Researcher: How does a nanobody grip a site where leucines and small helical residues lie beside charged arginines? The target is a C39 family peptidase from Budvicia aquatica.

Target: MALRYKPPPSTCGPASLATILARYGSTETEADIAVQAYSSSRGTENWYLARYAQRLGYQYHFLTETDIAKVPTPSIIGVNVNRLNRAGNPSRAGHFITLLDSRDGYHLIADSLSGLHRLTAEEFEQKYRYRGFVLHIMKAEG

Starting nanobody: DVQLQASGGGSVQAGGSLRLSCVASQNVENFVFWGWYRQVPGSQRERVALIEFDRIDYAGSVEGRFTISRDNAKNSIYLQMNNLKPEDSAVYYCRALLVKSYWGQGTQVTVSS

Co-folded model of the target and the binder:
Amino acid sequence: MALRYKPPPSTCGPASLATILARYGSTETEADIAVQAYSSSRGTENWYLARYAQRLGYQYHFLTETDIAKVPTPSIIGVNVNRLNRAGNPSRAGHFITLLDSRDGYHLIADSLSGLHRLTAEEFEQKYRYRGFVLHIMKAEG
Amino acid sequence: DVQLQASGGGSVQAGGSLRLSCVASQNVENFVFWGWYRQVPGSQRERVALIEFDRIDYAGSVEGRFTISRDNAKNSIYLQMNNLKPEDSAVYYCRALLVKSYWGQGTQVTVSS
């Protein structure tokens, strides 16, 4: 069954960041971040997400890491969702999701389109094509 | 759309206890986290406690005195607050996060010396 979504426009970046910041105790919402990171119907630039997180007092690192098990957590990661469009072709749309934790053979994923998932490596590969992009967000030392 | 209803606030003497409740209007099993925050007038809301999947985390100022819990069958979370102090006085808000943040309307807790 193909997933049918009527999501808010192109806010997966802000939603992913809001998830991380909420873990750190922030009250920032996806909507707040979308405004401050200059989100549009076409998406949100990852530099604007990182810059806004920095303005709020968080640290960030961009990195490329092809082995998801080595990705520091929590991070925003870039994926494509493994689904077919109406014509039967793979979806080409990029998507940001949150990698909240990786341990004990599982990845804990928050996805603005489908919710919270606890996936084995195999289940993750079935649901997503991981692209290697990572935006790691850290709480400043206090 | 999700509505959160917070309750259980009130006035109590220092050293007393209160139990806050937050009920969601729909099934909450897929939420990324649930939490309690508090706010004193003129300040930002601050995190008190959260449940993130199977992980629980507390603000240092309440650890050992407050206990967060969840009842999925009732779509509810609770905050048991023991050994209350005057500095715990605030409006307490529950929050649930999936894609959007949903906030309860707040419940006032007042602790007298």

Modeller: It has to cover the greasy surface while accommodating the charges. Every structure and outcome here is computed, not measured. Numbering runs sequentially along each chain, not by an antibody scheme. Replacements are always in the binder, and each trial is compared with the reference, the best design so far.

Researcher: Would leucine 98 to proline bind better or worse than the starting design?

Modeller: Worse, in the prediction. Leu98 in CDR3 rests against the target's Gly115, and the variant has no reliable pose. Proline may constrain the loop unfavorably.

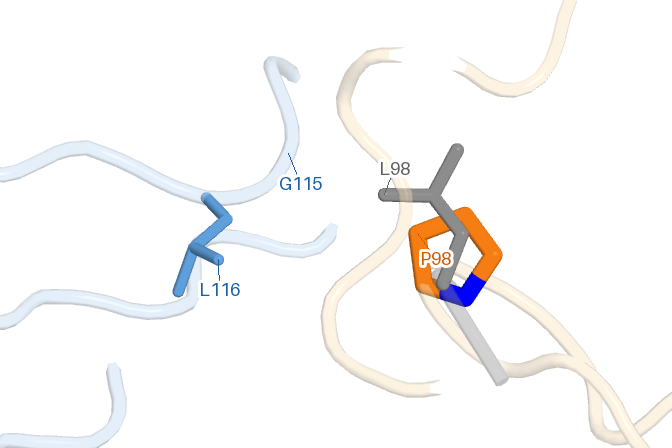
Leucine 98 to proline near target Gly115 and Leu116, with the old side chain gray, the new one orange and target residues blue. The close-ups each come from a single predicted structure, whose polar contacts are dashed; the text goes by what most predictions agree on, which may be fewer bonds.

Researcher: Up, down or flat for valine 32 to leucine?

Modeller: Predicted binding goes down. Val32 in CDR1 touches the target's Ala110 and Leu116. With leucine no convincing pose emerges, so the longer side chain may not fit this arrangement.

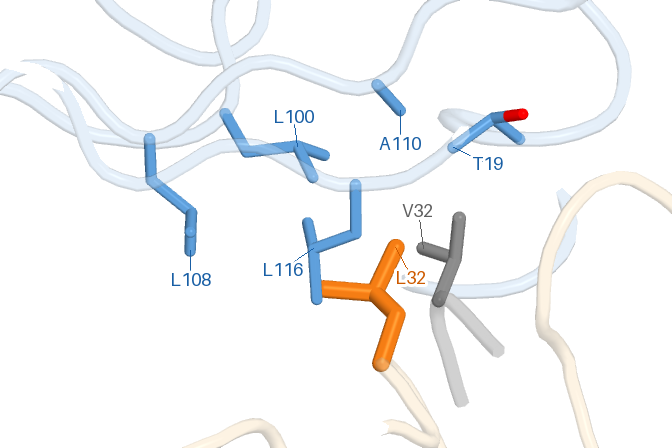
Valine 32 to leucine near target Leu100, Ala110 and Leu116.

Researcher: Does phenylalanine 53 to lysine help?

Modeller: No, predicted binding weakens. Phe53 in CDR2 lies against the target's Leu108, Leu116 and Arg118. The variant's placement is uncertain, but a positive charge plausibly suits neither leucines nor arginine.

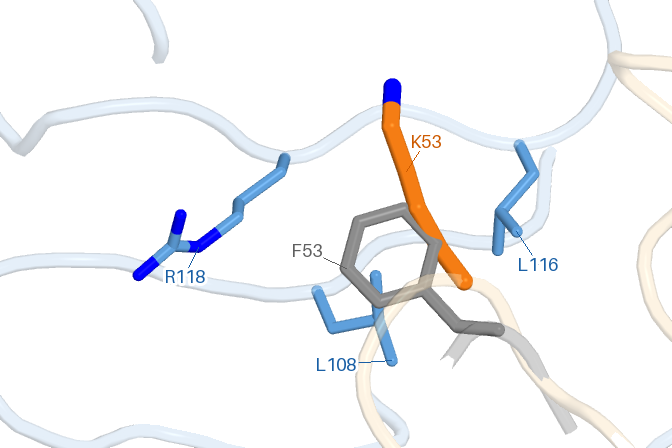
Phenylalanine 53 to lysine near target Leu108, Leu116 and Arg118.

Researcher: Better or worse with phenylalanine 33 to isoleucine, leucine 97 to tyrosine and valine 99 to isoleucine together?

Modeller: Far better, as modelled, and this becomes the reference. Ile33 in CDR1 keeps the target's Ala22 and adds Arg23. In CDR3, Tyr97 retains leucine's packing on target Thr19, hydrogen-bonds to its side chain and backbone, and reaches Ala22. Ile99 stays on target Ser112.

The pose shifts: framework Tyr37 gains packing and a backbone hydrogen bond at target Gly25, while packing on target Ala110, Arg118 and Thr27 by binder Val32, Phe53 and Arg95, respectively, is lost. This trial cannot credit any one replacement.

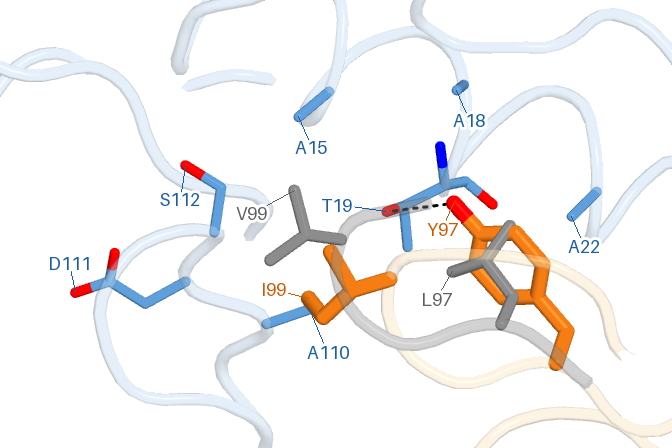
Leucine 97 to tyrosine and valine 99 to isoleucine near target Thr19, Ala22 and Ser112.

Researcher: Which way does isoleucine 33 to phenylalanine move binding?

Modeller: Sharply down, by prediction. Ile33 sits on the target's Ala22 and Arg23, and restoring the ring leaves no dependable pose. Isoleucine therefore appears important to this reference.

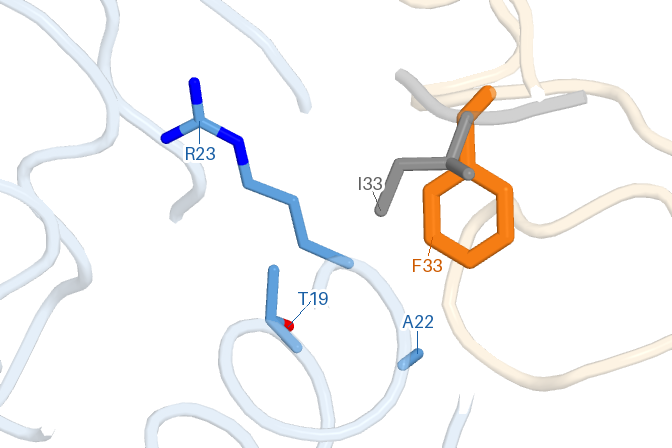
Isoleucine 33 to phenylalanine near target Thr19, Ala22 and Arg23.

Researcher: Does isoleucine 56 to threonine improve things?

Modeller: No, expected binding stays roughly level. Neither residue at this CDR2 position keeps contact with the target, and Ile56 stays.

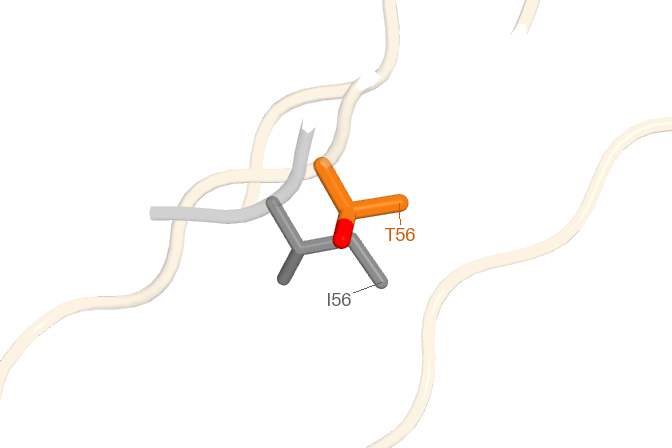
Isoleucine 56 to threonine, with no target residue close enough to draw.

Researcher: Is glutamate 29 to asparagine better or worse?

Modeller: Neither; the prediction is about the same. This CDR1 position has no lasting target contact, charged or neutral, and Glu29 stays.

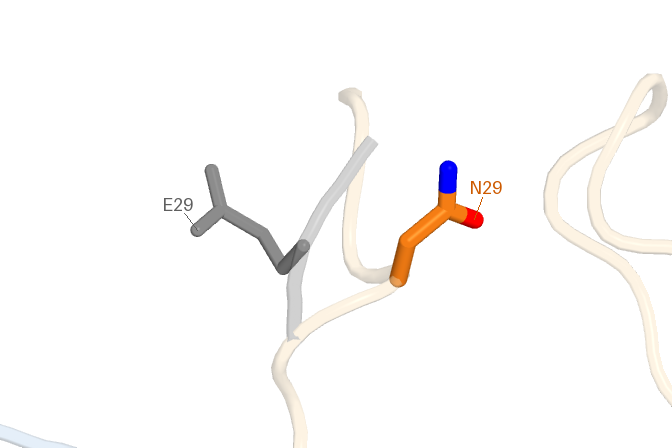
Glutamate 29 to asparagine, with no target residue close enough to draw.

Researcher: Up, down or flat for isoleucine 33 to leucine?

Modeller: Far down in the model. The fit against target Ala22 and Arg23 gives way to an uncertain pose. These side chains are isomers, so branching probably matters beyond greasiness.

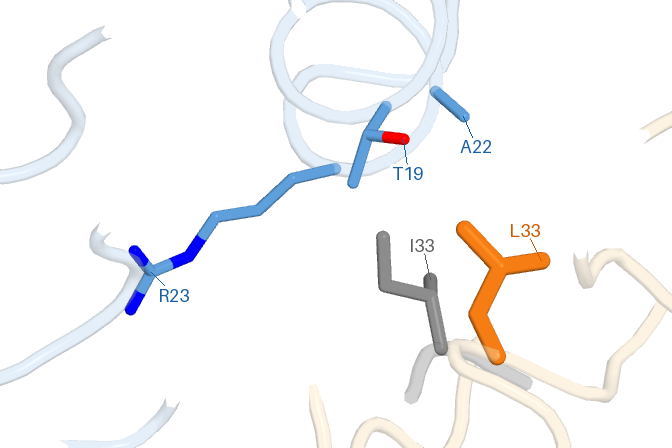
Isoleucine 33 to leucine near target Thr19, Ala22 and Arg23.

Researcher: Does arginine 55 to lysine make it stick better?

Modeller: No, predicted binding is much worse, with no trustworthy pose. Arg55 in CDR2 sits near the target's like-charged Arg23, which does not explain the loss. Perhaps arginine's broad, hydrogen-bonding tip suits nearby target Asp101 better.

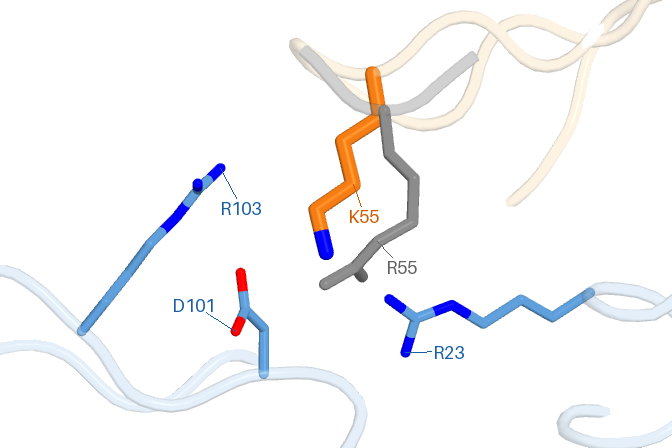
Arginine 55 to lysine near target Arg23, Asp101 and Arg103.

Researcher: Would aspartate 54 to leucine be better or worse?

Modeller: Far worse, as computed. Asp54 in CDR2 forms a salt bridge with the target's Arg103. Leucine cannot, which may be why no settled pose appears.

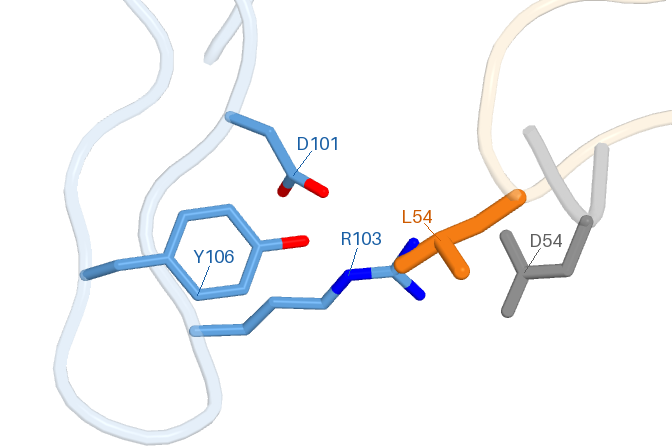
Aspartate 54 to leucine, laid onto the earlier design's pose, near target Asp101, Arg103 and Tyr106.

Researcher: Which direction for isoleucine 33 to histidine, tyrosine 97 to glycine and isoleucine 99 to glutamine?

Modeller: Down, the model predicts. His33 keeps target Ala22 but loses Arg23, Gly97 gives up all of tyrosine's contacts, and Gln99 only grazes target Thr11, Glu30 and Ser112. The pose moves: binder Tyr37 leaves target Gly25, while framework Arg47 hydrogen-bonds to the backbone of target Ala22 and Arg23. The blame cannot be divided.

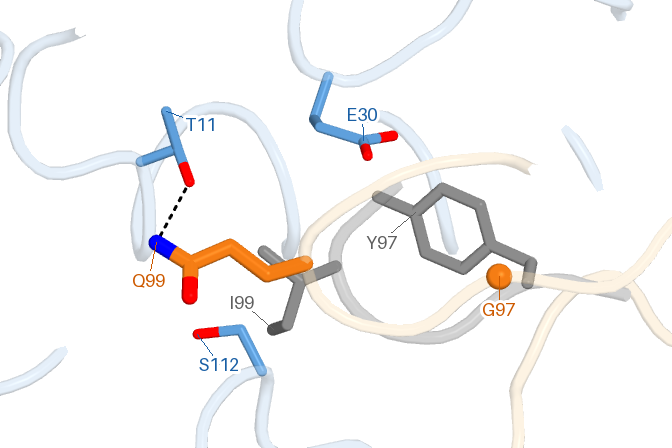
Isoleucine 99 to glutamine and tyrosine 97 to glycine, with the old binder laid onto the new pose, near target Thr11, Glu30 and Ser112.

Researcher: Does valine 32 to leucine help on this reference?

Modeller: Yes, predicted binding improves greatly, and Leu32 is carried forward. Valine here touches only the target's Leu116; leucine also reaches Leu100, although binder Glu52 stops packing on target Arg23. The same replacement hurt the starting design, so the shifted pose may have made room for it.

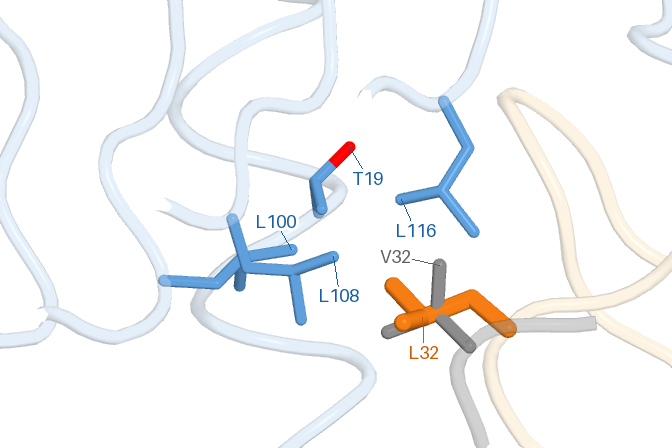
Valine 32 to leucine near target Leu100, Leu108 and Leu116.

Researcher: Better or worse with aspartate 57 to glutamate?

Modeller: Worse, by prediction. Neither residue at this CDR2 position holds a target contact, so the contacts offer no explanation.

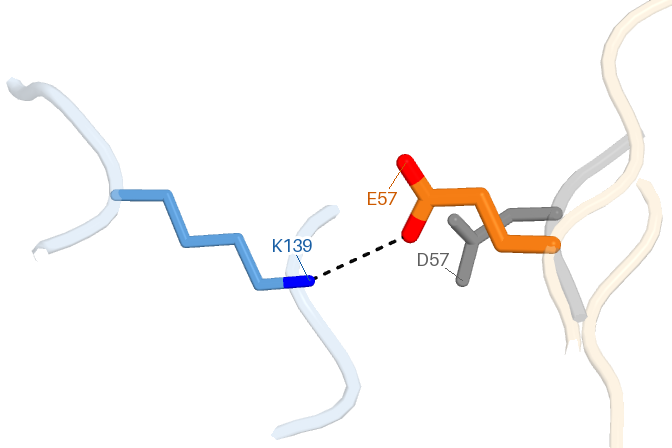
Aspartate 57 to glutamate near target Lys139.

Researcher: Up, down or flat for isoleucine 56 to threonine, now alongside Leu32?

Modeller: Flat in the prediction. Again neither side chain engages the target, and the reference stands.

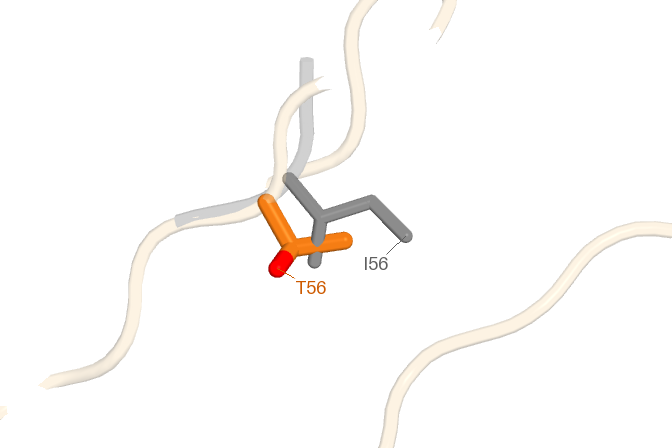
Isoleucine 56 to threonine, with no target residue near enough to show.

Researcher: Do glutamate 29 to asparagine, isoleucine 33 to phenylalanine and phenylalanine 53 to lysine help together?

Modeller: No, modelled binding falls. Position 29 still makes no steady contact, and Phe33 this time keeps target Ala22 and Arg23. Lys53 loses the packing on target Leu108 and Leu116 and approaches the like-charged Arg118, while binder Ile99 picks up target Gly115. Lysine is a plausible culprit, but it and Phe33 have each hurt alone in earlier backgrounds.

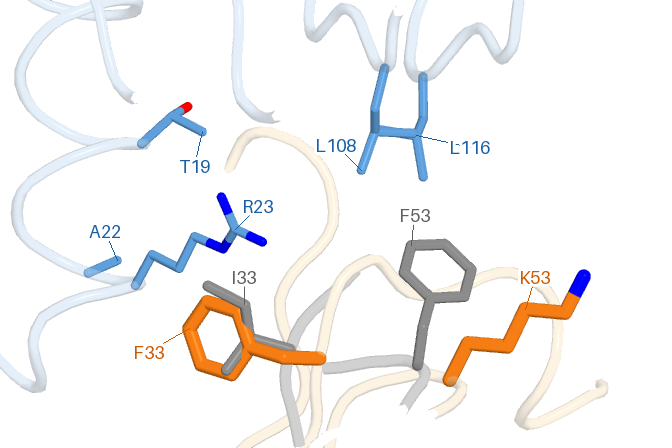
Isoleucine 33 to phenylalanine and phenylalanine 53 to lysine near target Ala22, Arg23, Leu108 and Leu116.

Researcher: Better or worse with glutamate 29 to serine, isoleucine 56 to threonine and leucine 98 to valine?

Modeller: Much worse, as predicted binding goes. Positions 29 and 56 remain without steady contacts. Val98 packs against target Leu116, which Leu98 only brushes, and binder Ile99 gains target Gly115. These added contacts do not account for the decline.

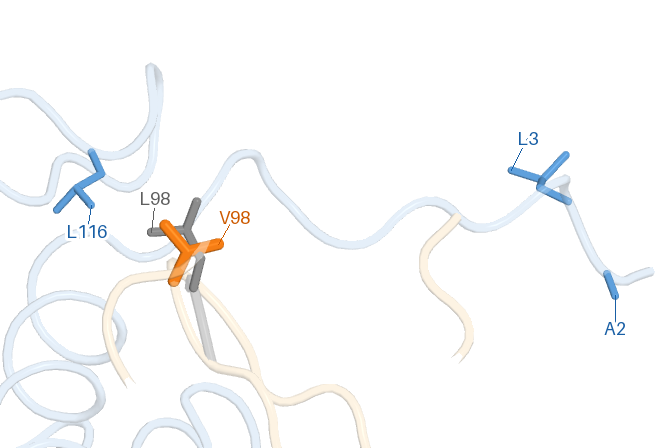
Leucine 98 to valine near target Ala2, Leu3 and Leu116.

Researcher: Which way for tyrosine 97 to alanine?

Modeller: Down, in the model. Alanine loses the hydrogen bonds and packing at target Thr19 and scarcely reaches Ala22. Binder Leu98 gains a backbone hydrogen bond to that threonine, and Ile99 meets target Ala15, but these apparently cannot make up for the tyrosine.

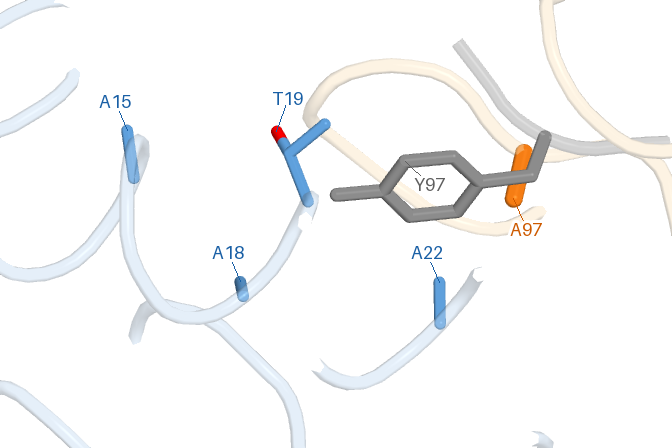
Tyrosine 97 to alanine near target Ala15, Thr19 and Ala22.

Researcher: Does leucine 98 to valine alone improve binding?

Modeller: No, predicted binding is far worse, despite closer packing on target Leu116. This replacement could thus explain the drop in the earlier combination. Valine branches next to the backbone and, like proline, may restrict the loop's shape, though the contacts do not show that.

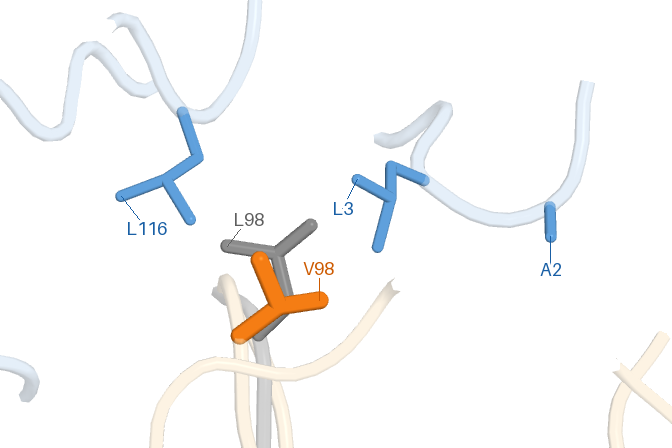
Leucine 98 to valine on its own, near target Ala2, Leu3 and Leu116.

Researcher: Which design comes out best?

Modeller: The one carrying Leu32, Ile33, Tyr97 and Ile99. It is predicted to bind far better than the start, with a confidently modelled interface.

Final nanobody: DVQLQASGGGSVQAGGSLRLSCVASQNVENFLIWGWYRQVPGSQRERVALIEFDRIDYAGSVEGRFTISRDNAKNSIYLQMNNLKPEDSAVYYCRAYLIKSYWGQGTQVTVSS

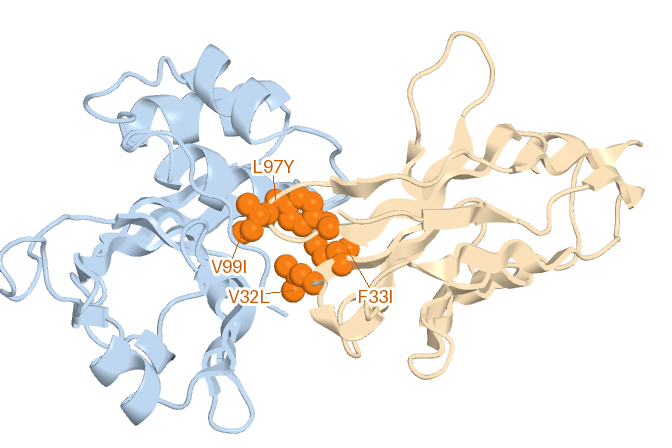
The whole final complex, with the target pale blue, the binder pale orange and side chains that differ from the start as orange spheres.

Researcher: What does this target want from a binder?

Modeller: The predictions favor hydrophobic cover for the target's leucines: binder Leu32 on Leu100 and Leu116, given a pose that accommodates it, and Phe53 on Leu108 and Leu116. Along the target's helix, they favor Ile33 against Ala22 and Arg23, and Tyr97, which both packs on and hydrogen-bonds to Thr19.

Binder Glu52, Asp54 and Arg55 form salt bridges with target Arg23, Arg103 and Asp101, respectively. Binder Tyr37, Arg95 and Trp103 hold the target loop from Gly25 to Thr27, and binder Ile99 meets target Tyr5 and Ser112. Of these, only positions 54 and 55 are tested individually.

In the binder, the predictions argue against lysine at 53 or 55, losing the acid at 54, leucine or a ring at 33, a small residue at 97, and proline or valine at 98. Asparagine at 29 and threonine at 56 appear neutral, but a position without contacts is not automatically free to change, as glutamate at 57 shows.